# Tuning a minibinder against a CENP-V/GFA domain protein

The target is a CENP-V/GFA domain-containing protein from Pseudomonadota, and the sequence used here may be just one domain of it.

Target sequence: MSTTNEYRGRCLCGAVSLTVKADNHDVGACHCNMCQTWGGGPLLALESVKEVKIDGEGEVTVFQSSDWAERGFCRQCGTHLFYRLRDGNHYAVPVGLVDRGEPWNFTAQIFIDEKPAFYDFANQTKNMTGQEVFEAFTGKA

The starting minibinder has 64 residues and two helices: LHISSNMSLAELKEEAEKARKMLAEAQKEQKENPSKETQRRIDELEEFAFFIIFNFPGEIRANQ

Predicted starting complex, target first:
Amino acid sequence: MSTTNEYRGRCLCGAVSLTVKADNHDVGACHCNMCQTWGGGPLLALESVKEVKIDGEGEVTVFQSSDWAERGFCRQCGTHLFYRLRDGNHYAVPVGLVDRGEPWNFTAQIFIDEKPAFYDFANQTKNMTGQEVFEAFTGKA
Amino acid sequence: LHISSNMSLAELKEEAEKARKMLAEAQKEQKENPSKETQRRIDELEEFAFFIIFNFPGEIRANQ
């Protein structure tokens, strides 16, 4: 069922290219305040990213979004490239950045309680609040 | 909170429980006394939930 595949993407101007390895085609949406502010809407990103190789790293600007995480974008064109831990591991990559012809599967939405009221996705997804994500991860209810 | 790529799943679950409680407290404080500092703390804690779902989706499904 799981297959690690390699996908490629580039920023709008081409100065930065990514090669992304992921186990599946699952995509999730995050409606939190930071994602809305950063990209002007929910972040739709690949789940289960295993590896990211960046060509053009000198053109990447990072913003430290927390003590332990950072978000990267192209300094030339502003294309949002990734979220990652500051130690350089555990990436989330916007799905729109990589091969658009892939059969991406929209499976989950988080911070559904923070989603603005003016839009809804028609897809059948697993919807969770942030508290529900923590509860499911820890096994506490 | 301390989150790094070297942490085991058990360590991450321990930190996630702390984050769950801290987020609930910060959300209550923001409702009662809104501030930019409290919102920043909420945003950072929510990034942990973001990290969890995008890097450990199997753990979420297994506990549902």

On the target, the site spans strands bearing Ala45, Tyr83 and Ala92, loops bearing Trp68 and His90, and a helix presenting Phe134 and Phe137. Binder helix 2 covers most of this surface, while helix 1 leans on the two phenylalanines. All structures and outcomes here are computed rather than measured, so the effects on binding may be mistaken.

Each design is made from the best one so far, the incumbent, and compared with it.

## 1. I52L

Predicted binding is essentially unchanged by I52L in helix 2. Leucine keeps the isoleucine's contacts with target Phe134 and Phe137 but no longer reaches Val133. This aromatic patch seems to accept either aliphatic shape. The starting design remains the incumbent.

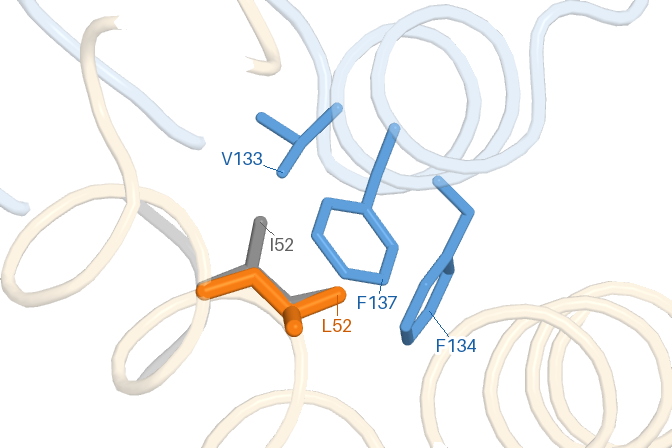
I52L beside target Val133, Phe134 and Phe137, with the old side chain gray, the new one orange and target residues blue. The close-ups each come from a single predicted structure, whose polar contacts are dashed; the text goes by what most predictions agree on, which may be fewer bonds.

## 2. S4N

S4N, in the binder's N-terminal loop, is predicted to be tolerated, without gain. Serine and asparagine both merely graze target Leu85 and Asp87, so there is probably little at stake. The mutation is not kept.

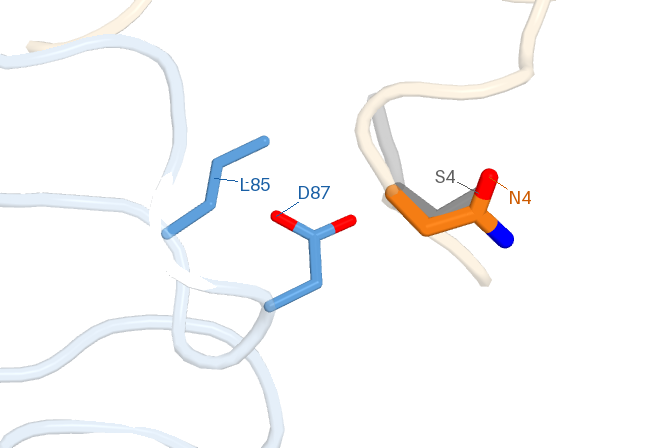
S4N near target Leu85 and Asp87.

## 3. A24L/I52L/E59V

The calculation favors A24L/I52L/E59V. In helix 1, Leu24 only brushes target Gln131, as alanine did. In helix 2, Leu52 lies against target Phe134 and Phe137, and Val59 takes over glutamate's contact with Phe137. A nonpolar neighbor may suit that ring better than a charged one, but only I52L has been tried alone, so the credit cannot be assigned. All three mutations enter the new incumbent.

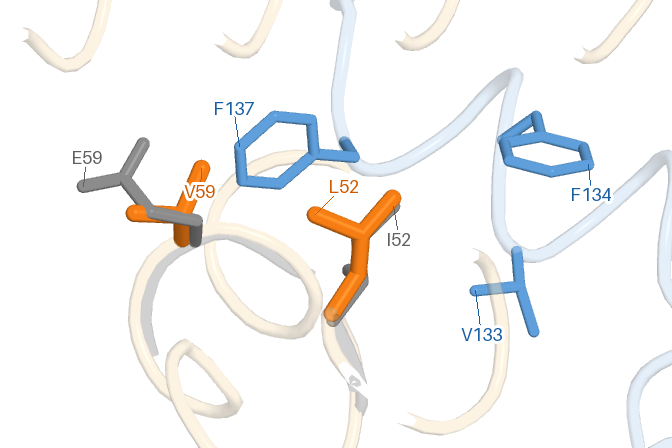
I52L and E59V with target Val133, Phe134 and Phe137.

## 4. P57S

With P57S in helix 2, predicted binding is improved. Both residues touch target Glu47, and binder Phe54 actually loses a backbone hydrogen bond to target Ser48, so the contacts do not explain the gain. Proline lacks the amide hydrogen that helices rely on, and replacing it may ease strain. Ser57 is carried forward.

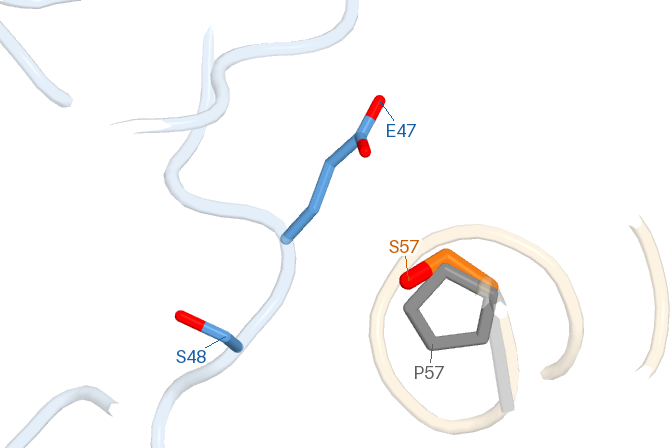
P57S with target Glu47 and Ser48.

## 5. E17D/F54Y/F56Y

The predicted effect of E17D/F54Y/F56Y is negative. Asp17 in helix 1 gains a salt bridge to target Lys140. In helix 2, Tyr54 adds a hydrogen bond to the backbone of target Gly28, and Tyr56 stays on Phe137. However, binder Arg20 loses a hydrogen bond and packing with target Gln131. That loss, or the cost of burying a hydroxyl, may outweigh the new bonds. The incumbent stands.

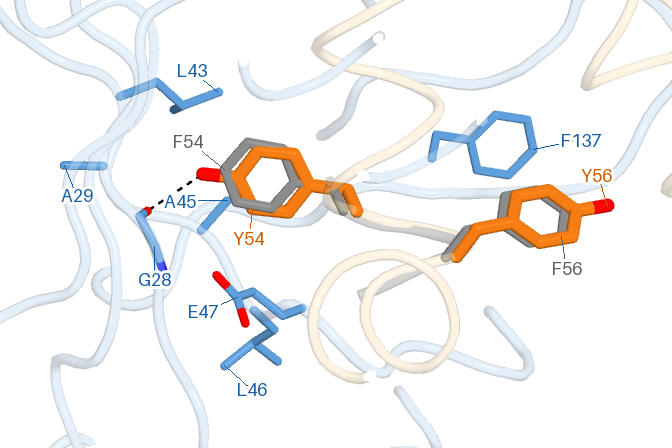
F54Y and F56Y with target residues including Gly28, Ala45, Glu47 and Phe137.

## 6. I3Y/R40I/E47I

I3Y/R40I/E47I is strongly disfavored by the calculation. In the incumbent, binder Glu47 on helix 2 hydrogen-bonds to target Ser65 and Ser66 and forms a salt bridge with Arg71. Isoleucine can do neither, which is the likeliest cause. Tyr3 in the binder's loop adds contacts with target Leu85 and His90, while position 40 has no lasting contact before or after. None of the three is kept.

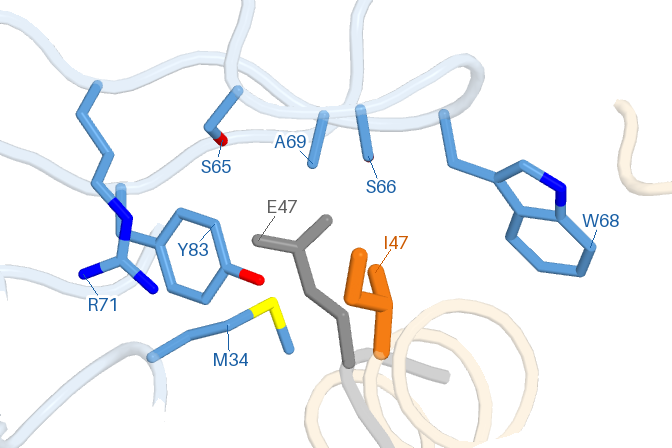
E47I among target residues including Met34, Ser65, Ser66 and Arg71.

## 7. E46Q

Predicted binding is reduced by E46Q in helix 2. Glutamine still rests on target Phe111 and removes a negative charge from beside target Glu114. Relieving such repulsion would normally be expected to help, so the contacts leave this result unexplained. The binder retains Glu46.

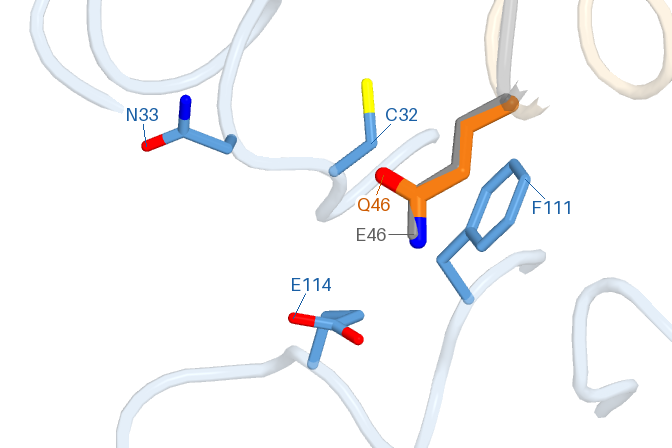
E46Q with target Cys32, Asn33, Phe111 and Glu114.

## 8. L9I/E47P/I60R

L9I/E47P/I60R is predicted to be severely damaging. Binder Pro47 gives up the bonds to target Ser65, Ser66 and Arg71, and may also distort helix 2. Ile9 in helix 1 loses target Phe137, while Arg60 trades packing against target Met128 and Ala136 for hydrogen bonds to the target backbone. Any of these could contribute, and the incumbent stays.

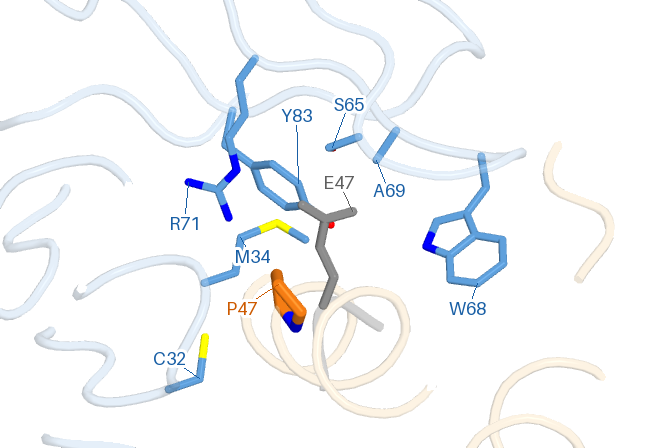
E47P with target residues including Met34, Ser65, Arg71 and Tyr83.

## 9. N55T/F56T/Q64D

For N55T/F56T/Q64D, the predicted effect is strongly negative. In helix 2, Thr55 stays with target His90 and adds Tyr91, but Thr56 hardly reaches Phe137, which the larger phenylalanine lay against. At the binder's tail, Asp64 loses target Lys126. Lost aromatic packing is a plausible cause, though it is not isolated here. The design is set aside.

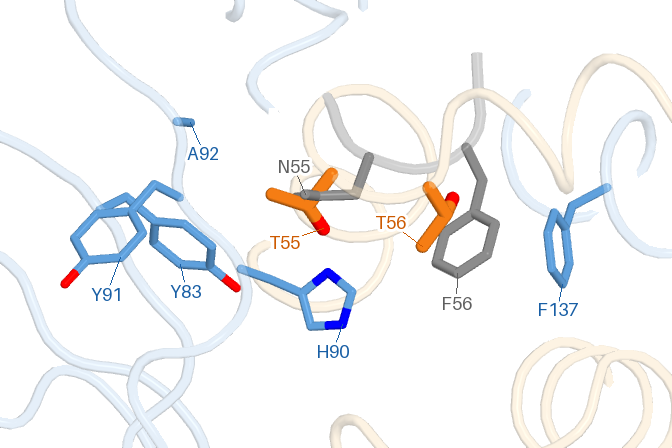
N55T and F56T with target residues including His90, Tyr91 and Phe137.

## 10. S4W/E46K/I60L

Predicted binding is greatly reduced with S4W/E46K/I60L. Lys46 turns the repulsion with target Glu114 into a salt bridge, but Leu60 loses target Met128. In the loop, Trp4 settles against target Trp68 and Leu85, while binder Ile3 leaves Trp68 and binder Ser5 loses its backbone hydrogen bond to target Asp87. The bulky tryptophan may be displacing its neighbors, though blame cannot be apportioned. The incumbent holds.

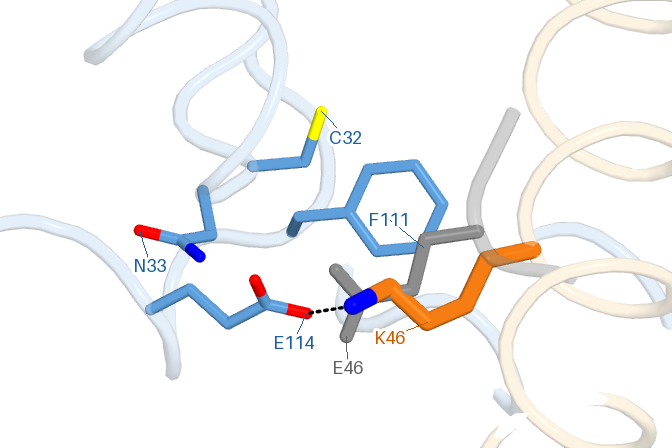
E46K with target Cys32, Asn33, Phe111 and Glu114.

## 11. R20T/R40H/V59F

The calculation heavily disfavors R20T/R40H/V59F. Arg20 in helix 1 hydrogen-bonds to target Gln131 and lies along Phe134, whereas threonine only skims them. Phe59 adds contact with target Ala136, but binder Ile60 loses both Ala136 and Phe137, which suggests crowding. Binder position 40 still makes no steady contact. Either disturbance could matter, and nothing is carried forward.

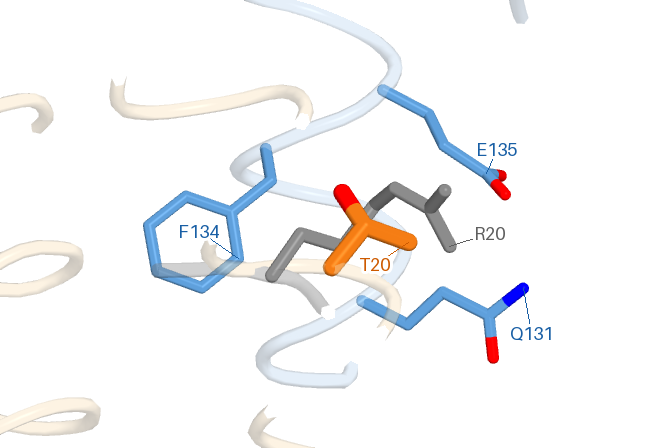
R20T with target Gln131, Phe134 and Glu135.

## 12. F54W

F54W in helix 2 is predicted to be highly damaging. Phenylalanine sits against target Gly28, Ala45, Glu47 and Ala92. Tryptophan keeps these, adds Leu46 and Ile110, and hydrogen-bonds to the Leu46 backbone, while binder Ser57 loses touch with target Glu47. The larger ring may fit only by straining its surroundings, so extra contacts need not mean a better fit. Phe54 stays.

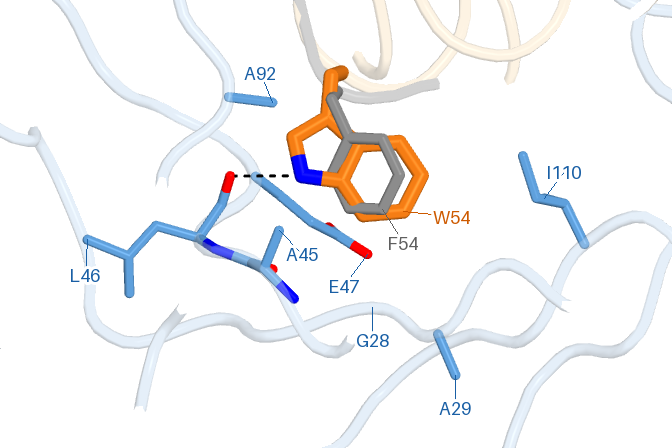
F54W among target residues including Gly28, Ala45, Leu46, Ala92 and Ile110.

## 13. E37A

E37A leaves predicted binding about the same. Neither glutamate nor alanine makes a lasting target contact from this helix 2 position, which probably explains the indifference. The incumbent is retained.

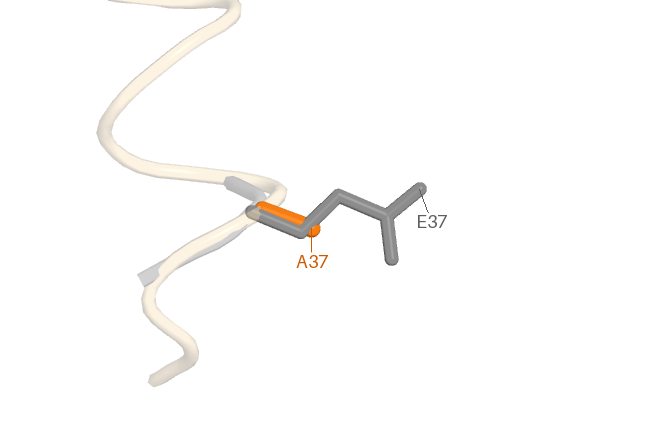
E37A, with no target residue near enough to be drawn.

## 14. I53Q

I53Q in helix 2 is predicted to be advantageous. Glutamine preserves isoleucine's contact with target Ile110 and adds a hydrogen bond to target Glu47, whose backbone also gains one from binder Ser57. This spot appears to suit a side chain with a nonpolar stem for packing and a polar tip for bonding. The design becomes the incumbent.

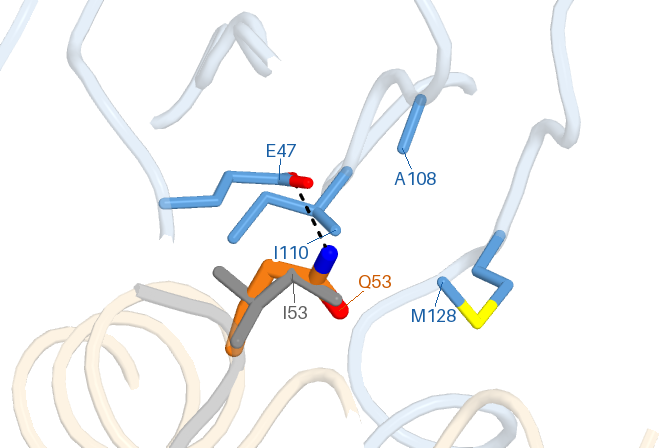
I53Q with target Glu47, Ala108, Ile110 and Met128.

## 15. S5L/E47K/L52F

The predicted effect of S5L/E47K/L52F is sharply negative. The binder cannot be placed reliably, so only the old contacts offer clues. Lys47 would bring a positive charge toward target Arg71, Leu5 could not make serine's side-chain hydrogen bond to target Asp87, and Phe52 might crowd target Phe134 and Phe137. All three are discarded.

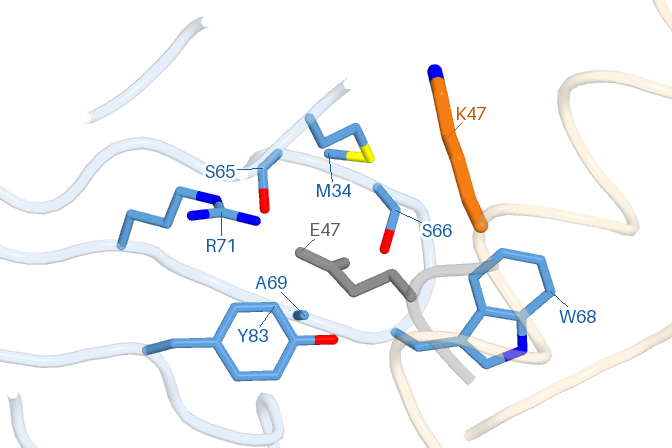
E47K with target residues including Ser65, Ser66, Arg71 and Tyr83.

## 16. E17W/F54K/S57E

E17W/F54K/S57E is disfavored by the calculation. Trp17 makes fuller contact with target Thr138 and Lys140 than glutamate did. Lys54 gains a salt bridge to target Glu47 but gives up packing against Gly28 and Ala45, and Glu57 replaces serine's hydrogen bond to that same glutamate with a like charge. Lost packing and repulsion may together outweigh the gains. The incumbent stands.

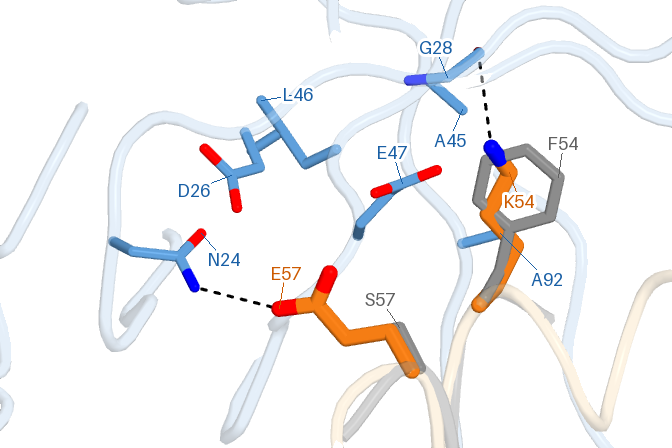
F54K and S57E with target residues including Gly28, Ala45, Glu47 and Ala92.

## 17. N63S

N63S, at the end of helix 2, has a neutral predicted effect. Like asparagine, serine touches target Ala136 and hydrogen-bonds to its backbone, so either small polar residue seems able to do the job. Asn63 is kept.

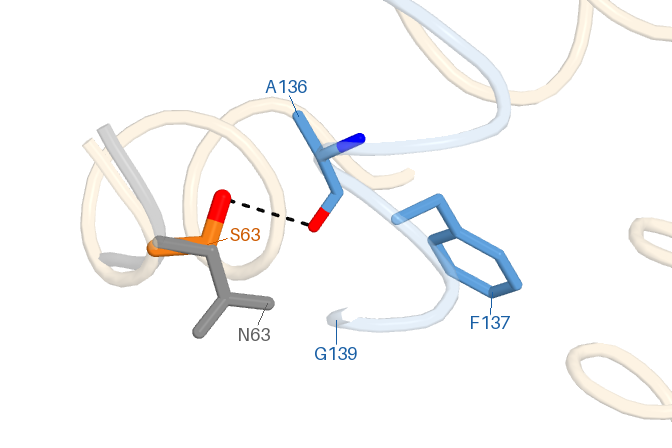
N63S with target Ala136, Phe137 and Gly139.

## 18. L1D

At the binder's N-terminus, L1D is predicted to be tolerated, with no advantage. Aspartate gives up leucine's contact with target Trp68, suggesting that this peripheral contact contributes little, or that new packing elsewhere offsets it. The mutation is not adopted.

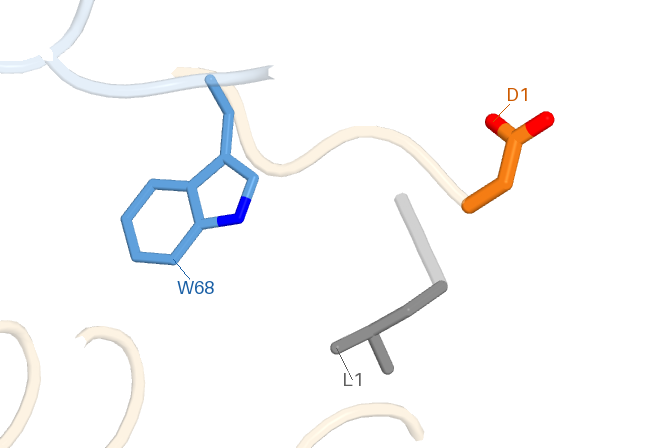
L1D beside target Trp68.

## 19. R61N

Predicted binding is practically unchanged with R61N in helix 2. Arginine's salt bridge to target Asp26 disappears, and asparagine only grazes target Lys126. The ion pair may be worth little because water competes for both charges. The incumbent keeps Arg61.

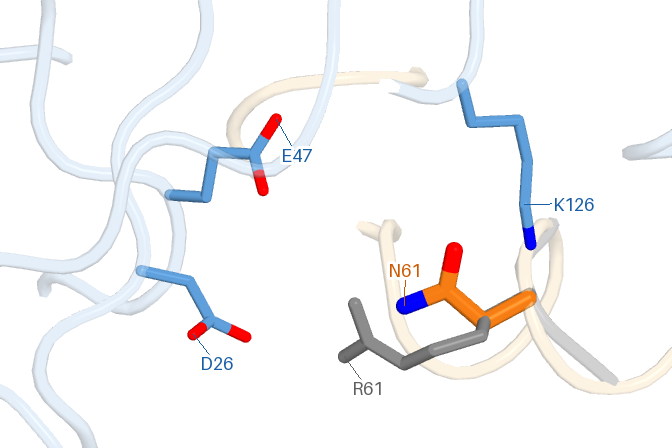
R61N with target Asp26, Glu47 and Lys126.

## What this target wants from a binder

The best design overall is design 14, which carries A24L/I52L/I53Q/P57S/E59V. Its predicted binding is greatly improved over the start, and its interface is modelled with confidence.

Its sequence: LHISSNMSLAELKEEAEKARKMLLEAQKEQKENPSKETQRRIDELEEFAFFLQFNFSGVIRANQ

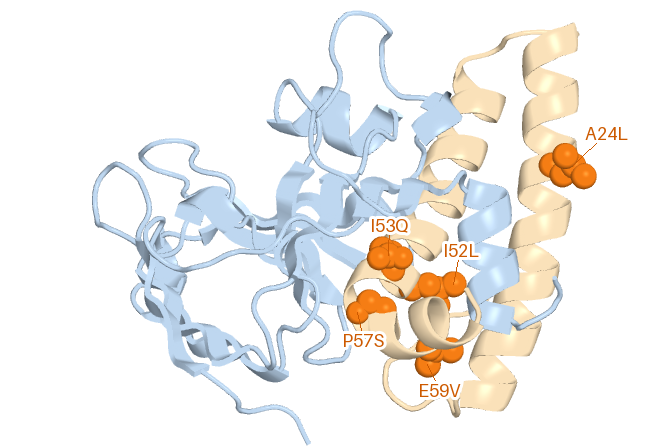
The whole final complex, with the target pale blue, the binder pale orange and side chains that differ from the start as orange spheres.

The predictions favor a helix that combines a polar anchor with closely fitted nonpolar packing. The apparent anchor is binder Glu47, bonded to target Ser65, Ser66 and Arg71. Every design replacing it fares far worse, although each has other mutations too. Binder Phe54 is preferred to tryptophan, and designs with tyrosine or lysine there also lose ground. Binder Ala49, Phe50 and Phe51 pack centrally but are untested.

Around target Phe134 and Phe137, the favored binder offers leucine or isoleucine at 52, phenylalanine at 56, valine at 59 and isoleucine at 60, with Arg20 reaching target Gln131. Most of that evidence comes from combined mutations. Single mutations support glutamine at 53 and serine at 57, both uncharged polar partners for target Glu47, and glutamate over glutamine at 46. Binder positions 1, 4, 37, 61 and 63 tolerate the single changes tried.

The predictions argue against proline in helix 2, extra bulk at 54, and giving up established packing or hydrogen bonds for a new salt bridge.